The target was a CBS domain-containing protein from Filimonas.

Target sequence: MCTVSKLLSRQGMKSNYIDANATVLEALSAMECENLSYLVVMYQGKYVGIFSERDYARKVILQGRYSQSTLVKEVMSADLPVVSSNDDAEYCMMLMNAYKARYLPVFDDFEFKTVITVNDLVREALQDKALAPIVEETINNGWVGEGFSTRKFIY

Starting binder sequence: MIETKKDYEKEAKILARMAKRDDDFDDEEILKALLVYAKLVAKFNKSAPEYVKQLKLFVSAVFDDDEVDEDAIDELVKLLLKLVDSIDDD

Co-folded model of the target and the binder:
Amino acid sequence: MCTVSKLLSRQGMKSNYIDANATVLEALSAMECENLSYLVVMYQGKYVGIFSERDYARKVILQGRYSQSTLVKEVMSADLPVVSSNDDAEYCMMLMNAYKARYLPVFDDFEFKTVITVNDLVREALQDKALAPIVEETINNGWVGEGFSTRKFIY
Amino acid sequence: MIETKKDYEKEAKILARMAKRDDDFDDEEILKALLVYAKLVAKFNKSAPEYVKQLKLFVSAVFDDDEVDEDAIDELVKLLLKLVDSIDDD
């Protein structure tokens, strides 16, 4: 059984933080420069959310907002489910599946530790046969790679 | 509203890589985001007229909602990158 703690021990140092009062333009510049799909949003040393490419498309572009005049805190994902270092990878996949989330904040003793991603779980599944069936089932159900159908008459 | 050409280039690159990933967005959603952004670039900048014309034609064709597929998304990504690259920043 792979835990969040074990998954985190395999990933390198992460320095993908952004201040909540930064503009979206500043966040996108950092994401492009470091080839990052998300940033951890911080305010006064505390985790307040995650800003991702999905937030940019859905909450900035499609809402007619401008990157240079929108603050990260206005469009970030602040209500993601939380996990602990002692939670196992199966629980994390269940939460990601249920919430259609690619990122989960990790907290221990009410302190933010880091973010675990779908990619972290997929990478572990490739190295741990016990986790692989759970990840394959999730992928085969389409939640990771699936958006809404392109059939217009449904919407 | 003012962004530099380099700022537009960075944003366009992010959108281009999002469009290559099919696991977060359906084709209609990413196409719509690309269109909205391309129109923003054309609204606030002087891009080469041939690309602005191509964008107008593309918008008309997509508004019919006949086909939203990977080829249309790929074409729009290429057009967006040309639109941004052609910005006259003087």

The structures were computed rather than measured, and every effect on binding was likewise a score that a structure prediction model gave to the modelled interface.

## Trial 1: E11L and D66Y

With E11L and D66Y, this binder was predicted to grip the target far worse than the starting design, which stayed in place. E11, on the binder's first helix, had packed on the target's L25 and L28 and hydrogen-bonded to its Y56 and S67. D66, in a loop, had no steady contact. The model found no trustworthy placement for the variant. Leucine can pack but cannot hydrogen-bond through its side chain, which may be part of the reason, though the swaps were not separated.

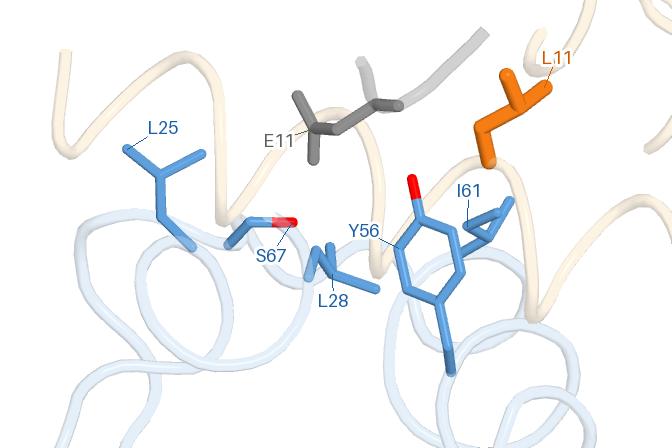
E11L laid onto the earlier design's pose, near the target's L25, L28, Y56, I61 and S67, with the old side chain gray, the new one orange and the target's residues blue. Dashes in these pictures mark polar contacts in a single prediction; the text follows the consensus of the predictions, so the two can differ.

## Trial 2: M1G and F25V

Following M1G and F25V, the binder was expected to bind the target much less tightly than the best design so far, so neither swap was kept. M1, at the start of the chain, had made only slight contact with the target's Q68. F25, in the loop after the first helix, had packed on R54, A57 and R58 of the target. Again the model settled on no reliable pose. Valine offers less surface than phenylalanine, a possible cause, but the pairing leaves this open.

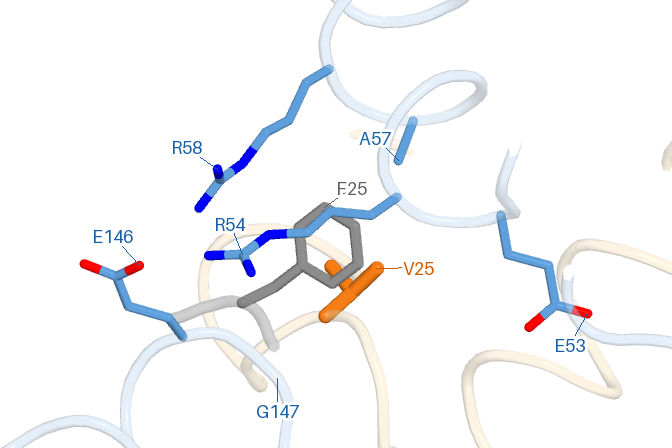
F25V near the target's E53, R54, A57, R58, E146 and G147.

## Trial 3: K10L

Summed up in a word, K10L was, by prediction, better, and it was carried forward. On the first helix, K10 had hydrogen-bonded to the target's S29 and packed on S29 and E32. L10 gave up the hydrogen bond, kept the packing and added the target's L28. The pose shifted: the binder's M18 now met the target's Y56 and its Y37 met I61, while E3 left L25, K13 left E32 and I14 left E53. The likely benefit was a greasy side chain beside the equally greasy L28.

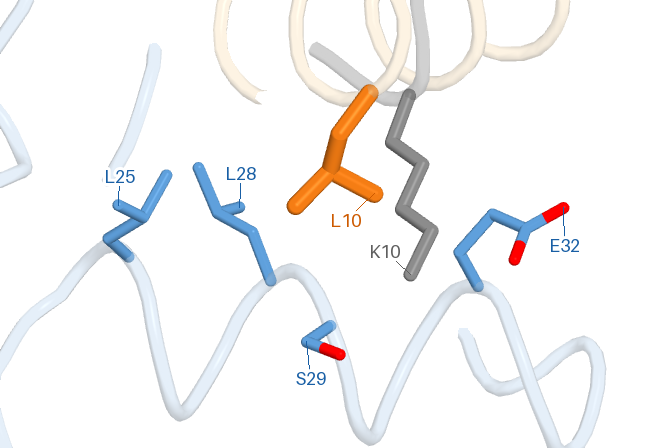
K10L near the target's L25, L28, S29 and E32.

## Trial 4: E11D

When E11D was introduced into the best design so far, predicted binding was greatly weakened, and the swap was dropped. E11 still packed on the target's L25 and L28 and hydrogen-bonded to Y56 and S67. Aspartate carries the same charge on a side chain one carbon shorter, yet the model could no longer place the binder with confidence. With nothing else changed, the loss belongs to this swap, and the shorter reach is the probable reason.

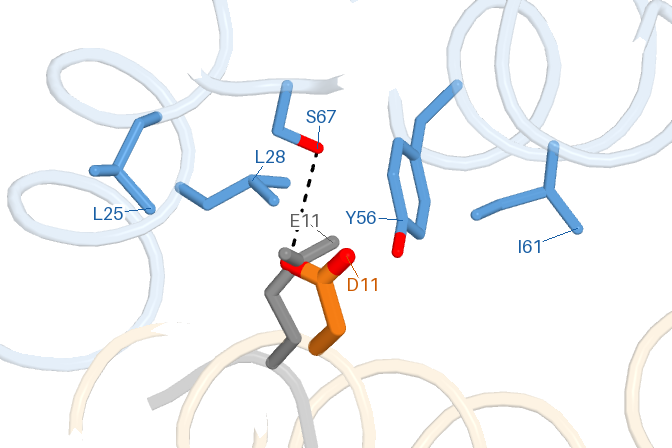
E11D near the target's L25, L28, Y56, I61 and S67.

## Trial 5: M1S and E11D

With M1S and E11D installed, the binder was predicted to prove a far inferior one, and the best design so far stood. M1 had packed on the target's Y66 and S69, and E11 held the contacts described in the previous trial. No dependable pose emerged. Since E11D alone had already given the same result on the same background, it is enough to account for this one; what M1S added cannot be told.

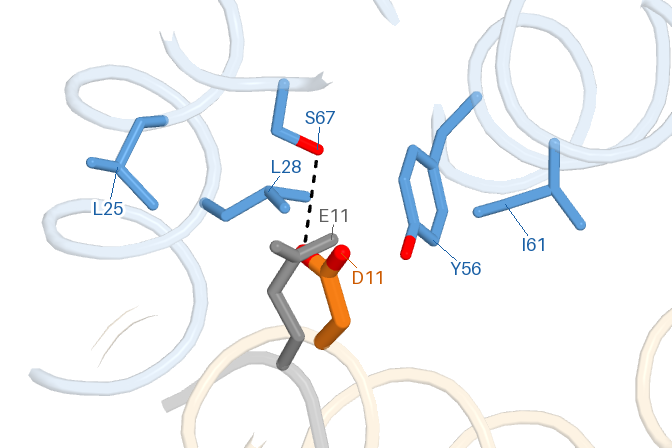
E11D, here paired with M1S, near the target's L25, L28, Y56, I61 and S67.

## Trial 6: D24A and F25V

Benchmarked against the best design so far, the variant with D24A and F25V ranked higher for predicted binding and replaced it. Both positions lie in the loop after the first helix. D24 had formed a salt bridge with the target's R102 and a backbone hydrogen bond to R54, but it also sat near E53, another acid. A24 only grazed R54. V25 kept F25's packing on R54 but not on E53 or A57, and the binder's E29 stopped packing on R58. Relief from the repulsion at E53 may have outweighed these losses, though the swaps came together.

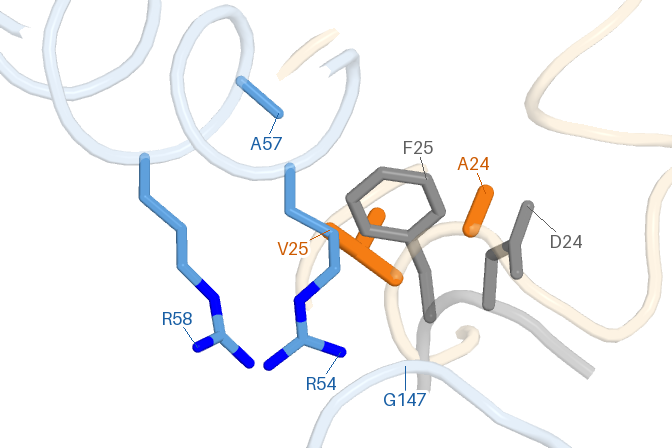
D24A and F25V, with the old binder laid onto the new pose, near the target's R54, A57, R58 and G147.

## Trial 7: L15V and A33L

With L15V and A33L, this binder was predicted to grip the target far worse, and neither swap was kept. L15, on the first helix, had packed on the target's Y56, which V15 hardly reached. A33, on the second helix, had packed on L62; L33 added A57 and I61. The pose shifted, and the binder's E11 lost its packing on L25 and its hydrogen bond to Y56. Valine's shorter side chain may have loosened the first helix, but the pair was not separated.

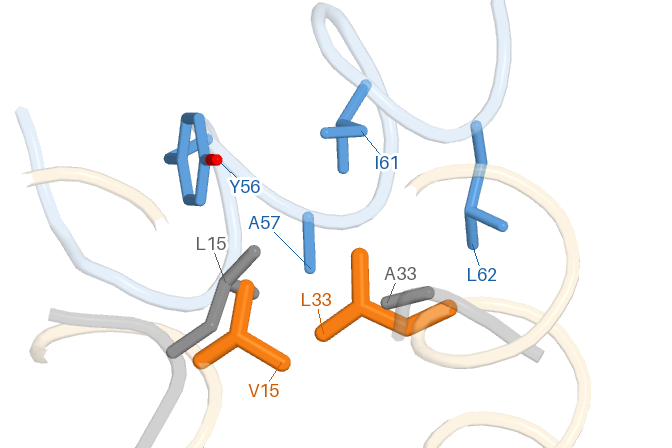
L15V and A33L near the target's Y56, A57, I61 and L62.

## Trial 8: E29R

Following E29R, the binder was expected to bind the target much less tightly than the best design so far, which was retained. E29, on the second helix, had formed a salt bridge with the target's R58. R29 packed on R58 and L62 but set two positive charges side by side, the likely source of the trouble. The pose moved: the binder's D23 and D27 formed new salt bridges with R54, while E11 lost L25 and M18 lost Y56.

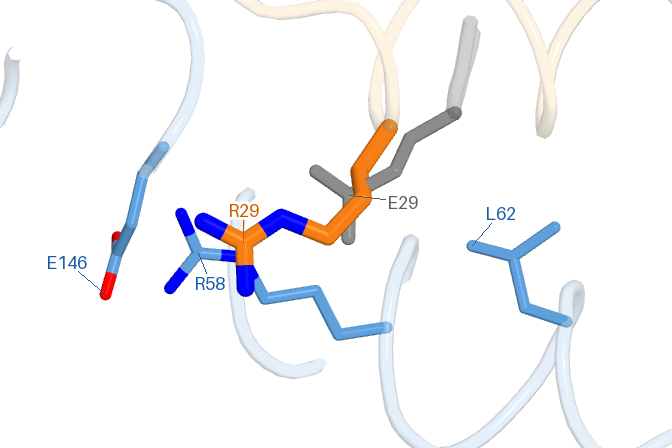
E29R near the target's R58, L62 and E146.

## Trial 9: D22G and L40M

Summed up in a word, D22G and L40M together were, by prediction, better, and both were carried forward. D22, in the loop, had no steady partner; G22 lightly touched the target's G147, S149 and K152. On the second helix, M40 packed on Y66 just as L40 had. Nearby, the binder's A24 gained packing on E53, while D23 lost its salt bridge with R102 and drew close to E53, an unfavorable pairing of acids. These contacts do not clearly explain the gain, nor show which swap brought it.

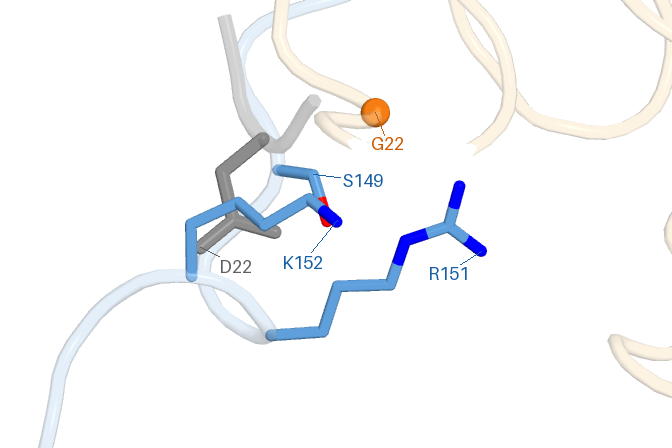
D22G near the target's S149, R151 and K152.

## Trial 10: L15M and M18N

When L15M and M18N were introduced into the best design so far, predicted binding was greatly weakened, and both were dropped. On the first helix, M15 still packed on the target's Y56. M18 had packed on E53 and Y56; N18 kept E53, hydrogen-bonding to its backbone, but lost Y56. As the pose shifted, the binder's E11 lost L25, L28 and its hydrogen bond to Y56. Asparagine is smaller and more polar than methionine, so it may suit the ring of Y56 poorly, though L15M cannot be cleared.

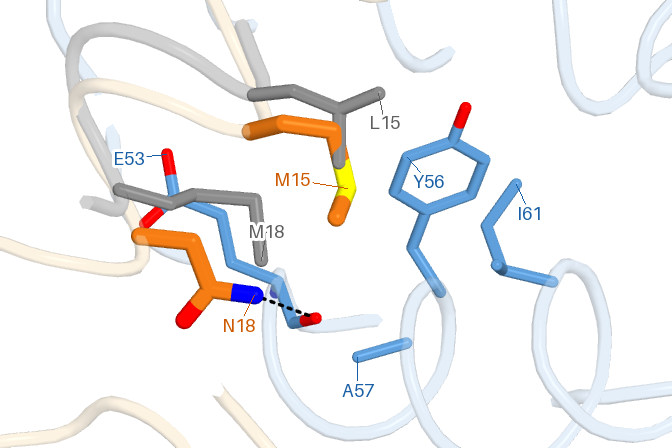
L15M and M18N near the target's E53, Y56, A57 and I61.

## Trial 11: E11R and R17A

With E11R and R17A installed, the binder was predicted to prove a far inferior one, and the best design so far stood. Both residues sit on the first helix. E11 had its usual packing on L25 and L28 and hydrogen bonds to Y56 and S67. R17 had formed a salt bridge with the target's E53 and hydrogen bonds to N35 and to the backbones of M31 and L36. The model found no convincing pose. Alanine can supply none of R17's side-chain polar contacts, a plausible factor, but E11R changed at the same time.

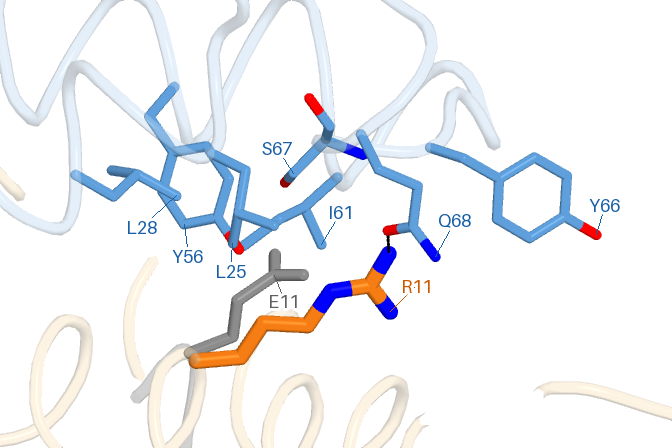
E11R near the target's L25, L28, Y56, I61, Y66, S67 and Q68.

## Trial 12: Y37V

Benchmarked against the best design so far, the Y37V variant ranked far lower for predicted binding and was not kept. Y37, on the second helix, had packed on the target's I61, and V37 still did. The losses lay elsewhere: the binder's E11 left L25 and L28, and M18 left Y56, while E3 gained hydrogen bonds to the backbones of S67 and Q68. Valine is much smaller than tyrosine, which may have let the helices settle differently.

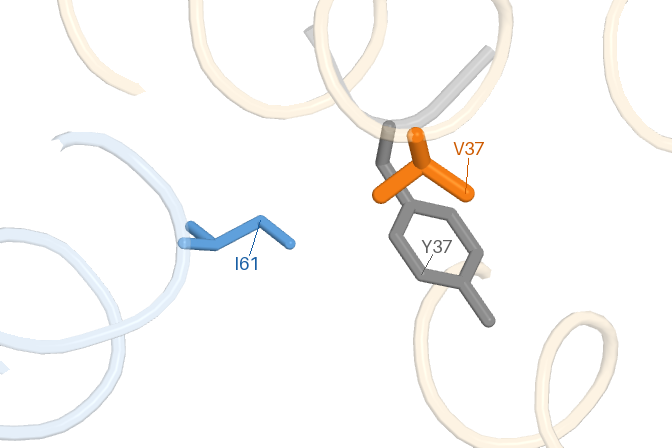
Y37V near the target's I61.

## Trial 13: A24G and Y37F

With A24G and Y37F, this binder was predicted to grip the target worse, and neither swap was kept. A24 had packed on the target's E53 and made a backbone hydrogen bond to R54; G24 only skimmed R54, R102 and W143. F37 still packed on I61. As with Y37V, the binder's E11 left L25 and L28, and M18 left Y56. Glycine has no side chain to pack with, which may have contributed, but the two swaps cannot be told apart.

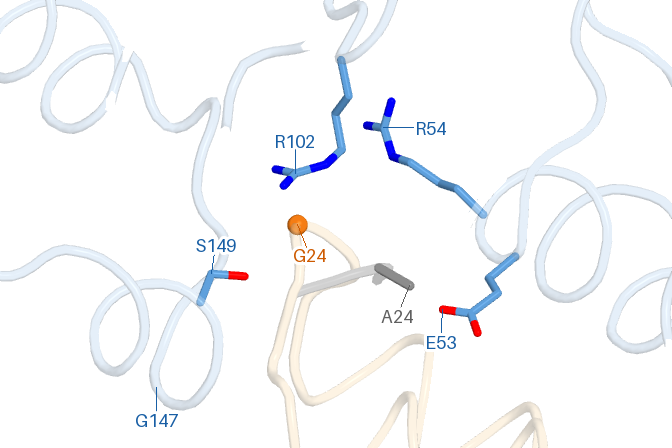
A24G near the target's E53, R54, R102, G147 and S149.

## Trial 14: A33V

Following A33V, the binder was expected to bind the target about as tightly as the best design so far, which was left unchanged. A33, on the second helix, had packed on the target's L62. V33 reached A57 and I61 as well, and the binder's I14 gained M31. The contacts do not show why this extra packing earned no predicted gain.

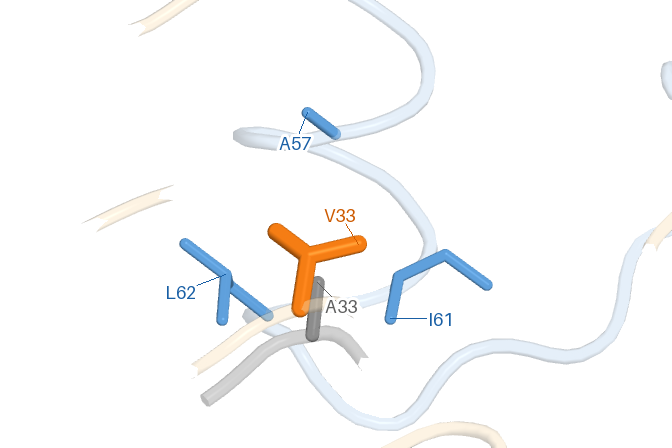
A33V near the target's A57, I61 and L62.

## Trial 15: E3D and V25A

Summed up in a word, E3D and V25A together were, by prediction, worse, and neither was kept. E3, near the start of the chain, had packed on the target's Q68; D3 hydrogen-bonded to it instead. V25 had packed on R54, A57 and R58, whereas A25 held no steady contact, probably because its side chain is too small. The pose shifted, with the binder's E11 trading L25 for packing on Y56 and M18 losing Y56. The loss of contact at position 25 is the clearer suspect, not a proven one.

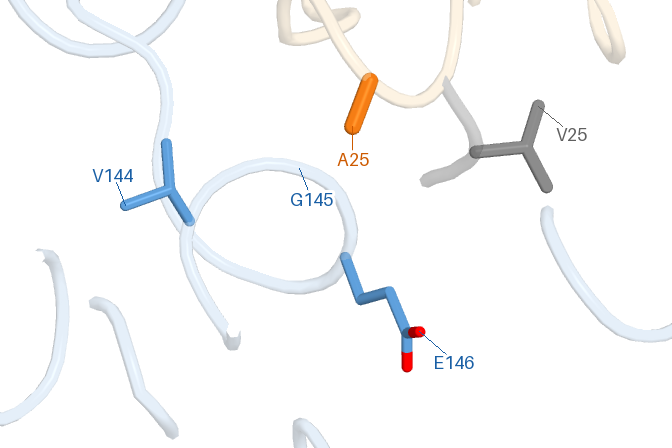
V25A, with the old binder laid onto the new pose, near the target's V144, G145 and E146.

## The best design

The overall best was the design from trial 9, carrying K10L, D22G, D24A, F25V and L40M. It was predicted to bind far better than the start.

Final binder sequence: MIETKKDYELEAKILARMAKRGDAVDDEEILKALLVYAKMVAKFNKSAPEYVKQLKLFVSAVFDDDEVDEDAIDELVKLLLKLVDSIDDD

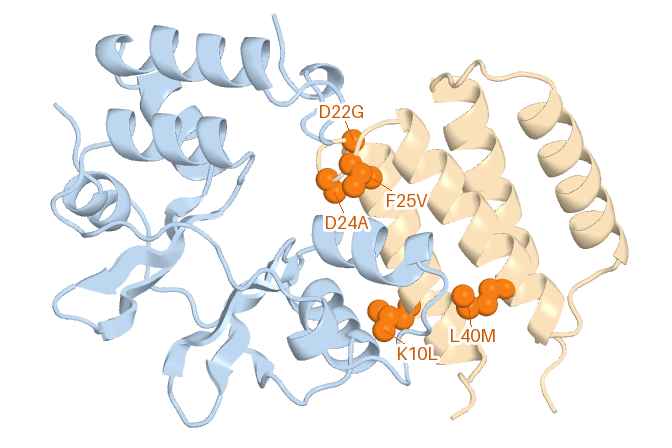
The whole final complex, with the target pale blue, the binder pale orange and the side chains that differ from the start shown as orange spheres.

## What this target wants from a binder

The predictions favor a first helix that joins greasy packing to a few exact polar contacts. Position 11 should stay glutamate, packed on the target's L25 and L28 and hydrogen-bonded to Y56 and S67: leucine, aspartate and arginine all appeared in far worse variants, and aspartate failed alone. Position 10 favors leucine beside L28. Positions 15 and 18 appear to need greasy side chains against Y56, and R17 appears valuable beside E53, though these were tested only in pairs.

In the loop, small alanine at 24 and valine at 25 look suitable; an acid at 24 sits near E53, while glycine at 24 and alanine at 25 appeared in weaker pairs. On the second helix, position 29 wants an acid facing R58, never a positive charge. Position 37 favors tyrosine, with valine clearly poorer and phenylalanine doubtful. Position 33 tolerates alanine or valine. Glycine at 22 and methionine at 40 are worth keeping together, since their separate effects are unknown.